A minibinder against bacterial acylphosphatase

The starting design was an 86-residue minibinder that lay with its second and third helices, and the loop between them, against a bacterial acylphosphatase. The binding described here was never measured, and all structures and outcomes are predictions.

Target sequence: MAKTAFKGYLSGLVQGVGMRYSVSQVAKEIGVSGGYVRNLRDGRVEVYIEGDEERVEELKRILESNEVGTGQIEEVEGEWLEPQENLTEFEIRK

Starting design: SDEPYMNLNPGEKKELSEEIKRELKALIKEIGKAKTLKDVDKVLEKAQKVLHKMSFVYNEPEHKKLLQPLWRELNKRMKAKVAALQ

Co-folded model of the target and the binder:
Amino acid sequence: MAKTAFKGYLSGLVQGVGMRYSVSQVAKEIGVSGGYVRNLRDGRVEVYIEGDEERVEELKRILESNEVGTGQIEEVEGEWLEPQENLTEFEIRK
Amino acid sequence: SDEPYMNLNPGEKKELSEEIKRELKALIKEIGKAKTLKDVDKVLEKAQKVLHKMSFVYNEPEHKKLLQPLWRELNKRMKAKVAALQ
């Protein structure tokens, strides 16, 4: 199976607004292979997504379109990568 | 009913926006004085509480226009400070 990864950084109204939970729920619903979401010290949210390319692209698009349903994502910076962690679930990290 | 910022009338939203504006300006000054990552963590904790309040007015254009530049400036300075201290 062709796998890819995306590491993104979310800016906007993204911490303290239920963003990590909402992103994790969308990720599980789409069915990415794994990843994580966590708050950064600079006020951004980091999202790492591994899985089938079409599913990773769909989650990335939802983030970029501010379609998660909570908070307000105003910018997504990030890049496509080779899978680095081989995660089997989507985690909320501290 | 537990949430004090629910169902605000326009006057109350304006007052909240002015409060948030003052808080953001204070945080912008505070992050400028931060010397350690612990100082940044304290600013972040305060910023998260301000963001919670902001979410109740930010979807209205007049309040977003007032607050978005300040929020973006705070984030820019926090990002730069974390990079400089780590």

Helix 2 ran from the target's Arg41 to its loop around Leu13 and Gln15. The binder's connecting loop reached target Gln72 and Glu74, and helix 3 continued past Gly12 to Asp42, Arg44 and Glu77 of the target. Below, residues are the binder's unless assigned to the target.

Round 1 put glutamine in place of Leu51, which had packed from helix 2 against target Leu13, Gln15 and Val17. The result was a better predicted binder and became the running best. Gln51 still touched target Leu13 and hydrogen-bonded to the backbone of neighbouring Val14 and Gln15. A long polar side chain probably suited this loop's exposed backbone.

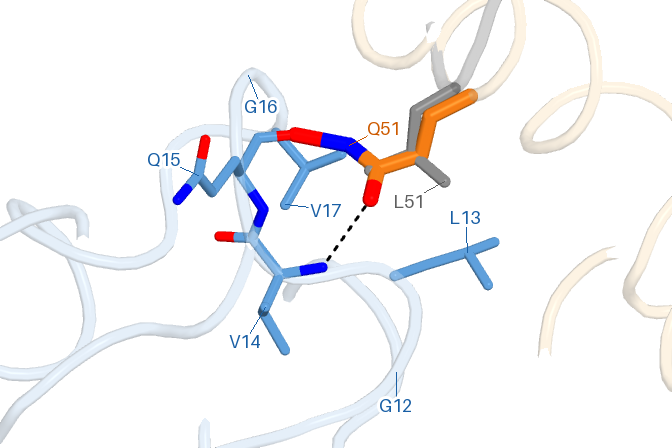
Glutamine in place of Leu51 beside target Leu13, Val14 and Gln15, with the old side chain gray, the new one orange and target residues blue. Dashes in these pictures mark polar contacts in a single prediction; the description keeps to bonds found in a majority of the models.

Round 2 tried histidine in place of Tyr58, a loop residue that packed on target Leu13 and Gln72 and hydrogen-bonded to target Glu74. This was predicted to weaken binding greatly and was dropped. Of those partners histidine kept only Leu13, and Lys64 lost its bond to target Gln72. The smaller, more polar ring seemed a poor bridge between the two target loops.

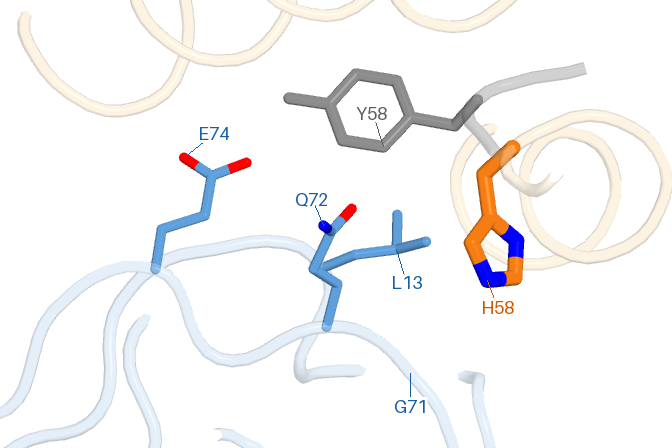
Histidine in place of Tyr58, with target Leu13, Gln72 and Glu74.

In round 3, serine went in place of Met54, which rested on target Leu13, and tyrosine in place of Lys64, which hydrogen-bonded to target Gln72. The pair made a far poorer predicted binder and was discarded. Ser54 hardly reached its partner, Tyr64 offered only packing, and the binder shifted on the target. Either loss could have been responsible.

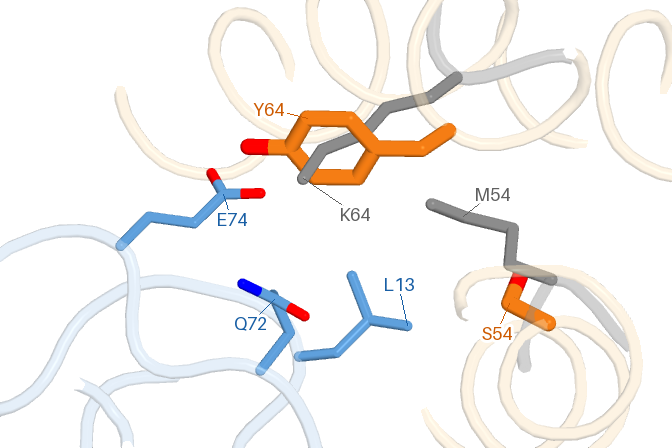
Serine in place of Met54 and tyrosine in place of Lys64, with target Leu13 and Gln72.

Round 4 combined alanine in place of Glu45, which had no lasting target contact, with glutamine in place of Asn75, which brushed target Gly12 and Asp42. Together they were predicted to strengthen binding, and both were kept. Ala45 made no steady contact either, but Gln75 hydrogen-bonded to the backbone of target Gly12. Its extra length may have helped, though neither mutation was tested alone.

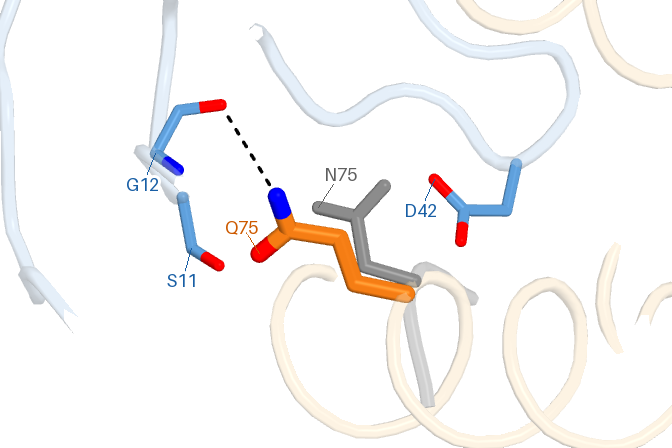
Glutamine in place of Asn75, near target Gly12 and Asp42.

Round 5 placed arginine in the loop in place of Asn59, which had only grazed target Gln72. Predicted binding weakened, so asparagine stayed. Arg59 did gain a hydrogen bond to the backbone of target Gly71, leaving the decline unexplained by the contacts.

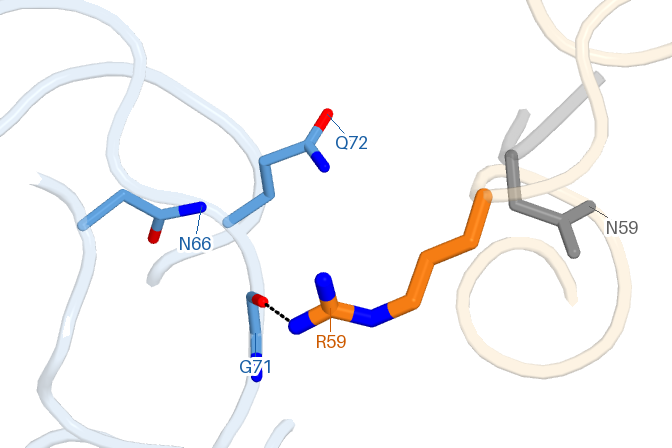
Arginine in place of Asn59, by target Gly71 and Gln72.

Round 6 brought tyrosine in place of Leu44, which lay against target Arg41, and glutamate in place of Lys64, the hydrogen-bond partner of target Gln72. This much poorer predicted binder was set aside. It could not be placed reliably on the target. Crowding at position 44 or the reversed charge at 64 were possible causes.

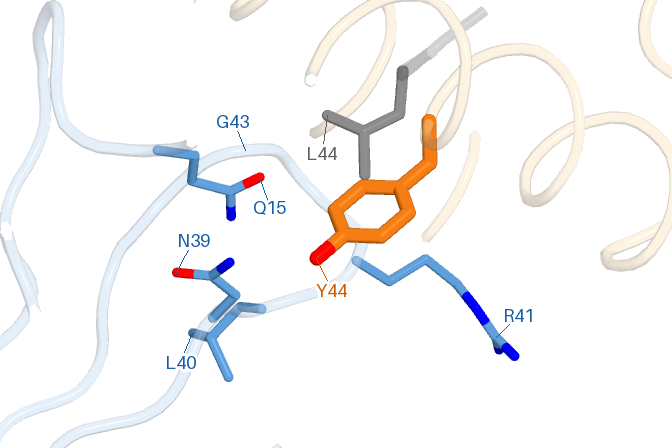
Tyrosine in place of Leu44, near target Gln15 and Arg41.

Round 7 had aspartate in place of Tyr58, asparagine in place of Met78 and leucine in place of Val82. The tyrosine had spanned target Leu13, Gln72 and Glu74, while the other two sat on target Asp42. The set was predicted to weaken binding sharply and went no further. Its binding position was again uncertain. Aspartate would have removed hydrophobic surface and brought negative charge near target Glu74, but its share of the effect was unknown.

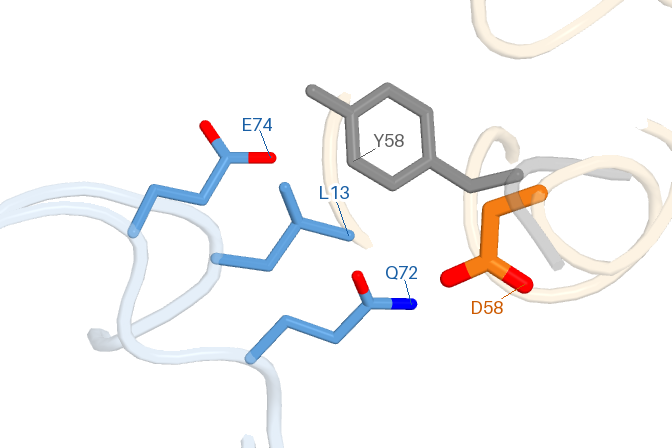
Aspartate in place of Tyr58, overlaid on the earlier design's pose, with target Leu13, Gln72 and Glu74.

Round 8 tested histidine in place of Trp71, a helix 3 residue that covered target Gly12 and Leu13 and hydrogen-bonded to the glycine's backbone. A better predicted binder emerged and took over as the running best. His71 kept the packing without the hydrogen bond, and Gln51 now also packed on target Gln15. A smaller ring may have fitted more easily, though the contacts gave no clear reason.

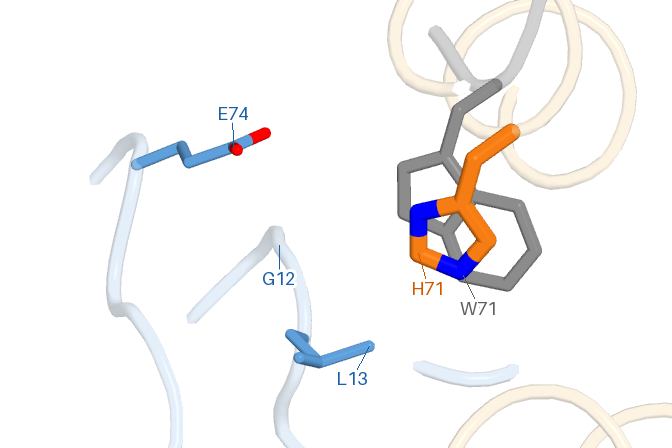
Histidine in place of Trp71, over target Gly12 and Leu13.

Round 9 introduced asparagine in place of Leu44, glutamate in place of Gln51 and arginine in place of Lys79. Leu44 had touched target Arg41, Gln51 had bonded to the backbone of target Val14 and Gln15, and Lys79 had formed a salt bridge with target Glu77 near the target's like-charged Arg44. The combination was predicted to strengthen binding, and all three were carried forward. Asn44 hydrogen-bonded to target Gln15, while Glu51 retained only packing on target Leu13. Arg79 preserved the salt bridge and packed on target Asp42 and Arg44. The gains at 44 and 79 may have outweighed the lost backbone bonds.

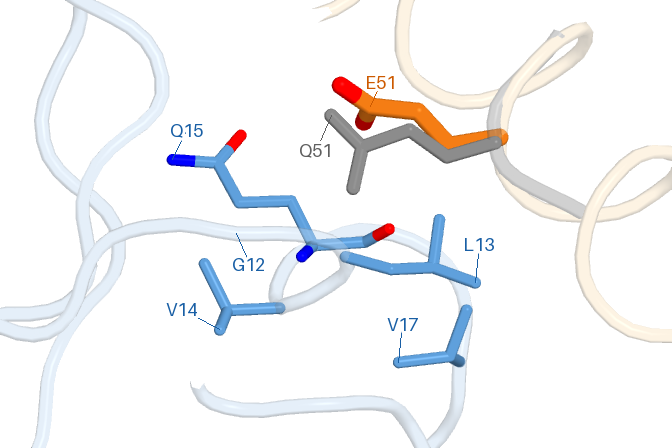
Glutamate in place of Gln51, beside target Leu13, Val14 and Gln15.

Round 10 used aspartate in place of Asn44 and arginine in place of Gln68, residues that hydrogen-bonded to target Gln15 and Glu74 respectively. The variant was a poorer predicted binder and was not kept. Arg68 made a salt bridge with target Glu74, while Asp44 packed on target Arg41 and gave up its hydrogen bond. That loss may have mattered more than the new charge pair.

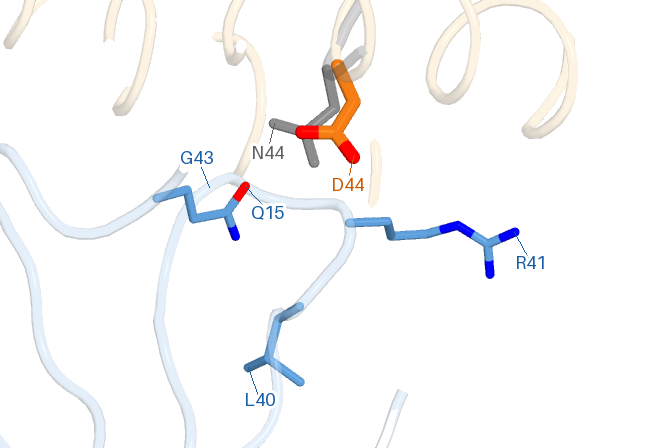
Aspartate in place of Asn44, with target Gln15 and Arg41.

Round 11 paired tyrosine in place of Met54 with leucine in place of Tyr58. Both old residues touched target Leu13, and Tyr58 also hydrogen-bonded to target Gln72 and Glu74. Predicted binding was about the same, and the running best stood. Both new residues packed on target Leu13, and Leu58 also met target Gln72 without either hydrogen bond. Hydrophobic packing at 58 therefore seemed more important than the hydroxyl, unless Tyr54 compensated.

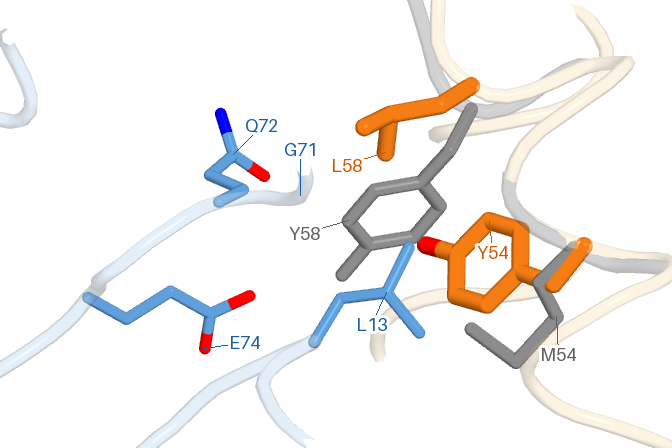
Tyrosine in place of Met54 and leucine in place of Tyr58, with target Leu13, Gln72 and Glu74.

Round 12 took histidine in place of Tyr58, lysine in place of Gln75 and tyrosine in place of Arg79. Tyr58 had held its same three partners, Gln75 by now only skimmed target Asp42 and Gly43, and Arg79 paired with target Glu77. The trio was predicted to weaken binding and was dropped. Lys75 bonded to the backbone of target Gly43, but Tyr79 lost the salt bridge and His58 touched only target Leu13. Given round 2, histidine was a likely contributor.

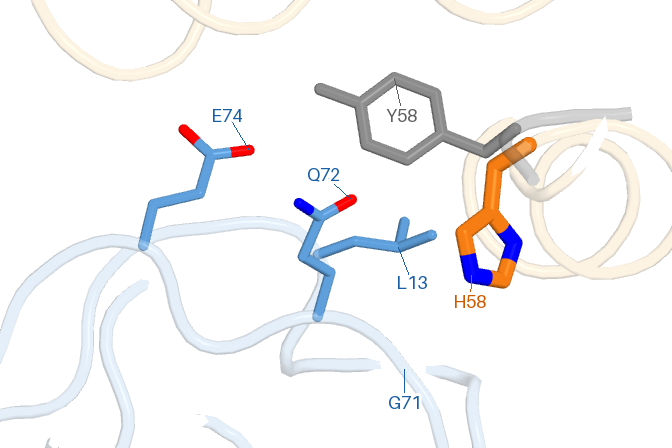
Histidine in place of Tyr58, shown with target Leu13, Gln72 and Glu74.

Round 13 put valine in place of Ser55, which scarcely touched target Leu13 and Val17. Predicted binding hardly changed, and serine remained. Val55 packed on target Val17 and Glu51 gained backbone bonds to that loop, but Tyr58 and Asn59 lost hydrogen bonds to target Gln72. The effects may have cancelled.

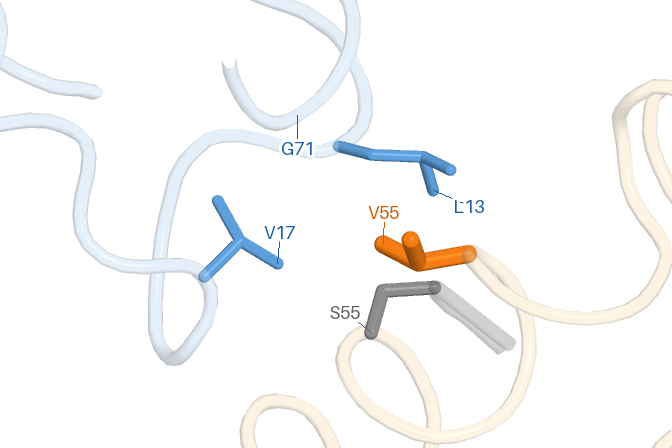
Valine in place of Ser55, near target Leu13 and Val17.

Round 14 restored glutamine in place of Glu51, which packed on target Leu13, and added proline in place of Arg79, the partner of target Glu77. This was neither a better nor a poorer predicted binder, so the running best was retained. Gln51 recovered its backbone bonds, while Pro79 packed on target Asp42 and Arg44 with no salt bridge. One may have offset the other.

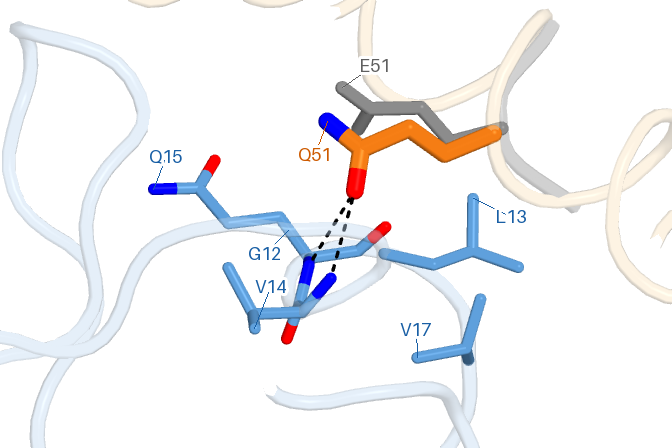
Glutamine in place of Glu51, with target Leu13, Val14 and Gln15.

Round 15 shortened three side chains, with aspartate in place of Glu51, serine in place of Arg72 and valine in place of Gln75. The originals had, respectively, packed on target Leu13, formed a salt bridge with target Glu74 and lightly touched target Asp42 and Gly43. The outcome was a poorer predicted binder, which was discarded. Asp51 kept its packing, but Ser72 and Val75 made only glancing contact. The lost salt bridge was a plausible cause, though not isolated.

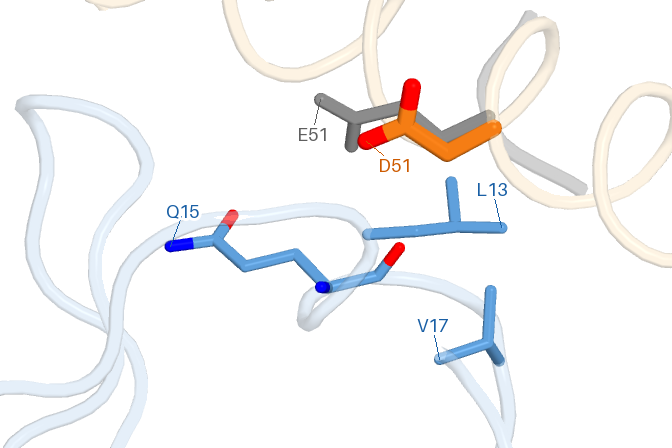
Aspartate in place of Glu51, near target Leu13, Gln15 and Val17.

Round 16 set glycine in place of Arg79, which touched target Asp42, Arg44 and Glu77, and leucine in place of Val82, which packed on target Arg41 and Asp42. These were predicted to weaken binding and were left out. Leu82 kept both partners, whereas Gly79 lost the salt bridge and nearly all packing. Since proline had been tolerated in round 14, the packing may have mattered more.

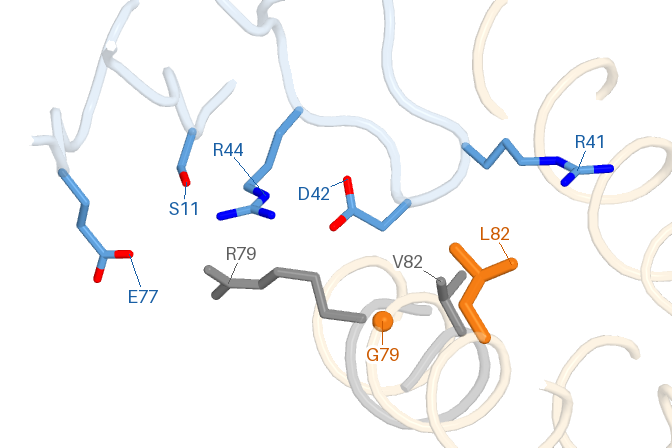
Glycine in place of Arg79 and leucine in place of Val82, with target Arg41, Asp42, Arg44 and Glu77.

The best design overall came from round 9 and carried Asn44, Ala45, Glu51, His71, Gln75 and Arg79. It was a far better predicted binder than the start, with a confidently modelled interface.

Final design: SDEPYMNLNPGEKKELSEEIKRELKALIKEIGKAKTLKDVDKVNAKAQKVEHKMSFVYNEPEHKKLLQPLHRELQKRMRAKVAALQ

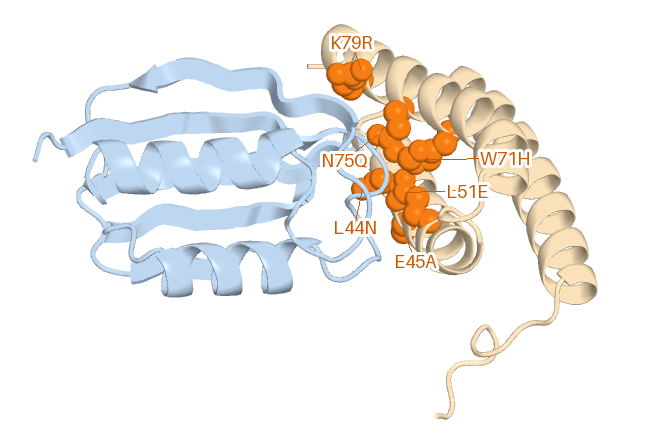
The final complex, with the target pale blue, the binder pale orange and side chains that differ from the start as orange spheres.

Against this target, the predictions favored substantial hydrophobic side chains at binder positions 54 and 58, covering target Leu13, with 58 also reaching target Gln72. They favored glutamine or glutamate at 51 beside the target's Gln15 loop, and histidine over tryptophan at 71. The best design met target Gln15 with the amides of Asn44 and Gln48, target Gln72 with Asn59 and Lys64, and target Glu74 with Tyr58, Gln68 and Arg72. It paired Asp41 with target Arg41 and Arg79 with target Glu77, while Leu37, Met78, Arg79 and Val82 packed around the target's Arg41 to Arg44 turn.

The clearest things to avoid were histidine at 58 and arginine at 59. On the weaker evidence of combined mutations, the predictions also disfavored replacing Lys64, putting aspartate at 44 or 58, and cutting positions 54, 72 or 79 down to serine or glycine.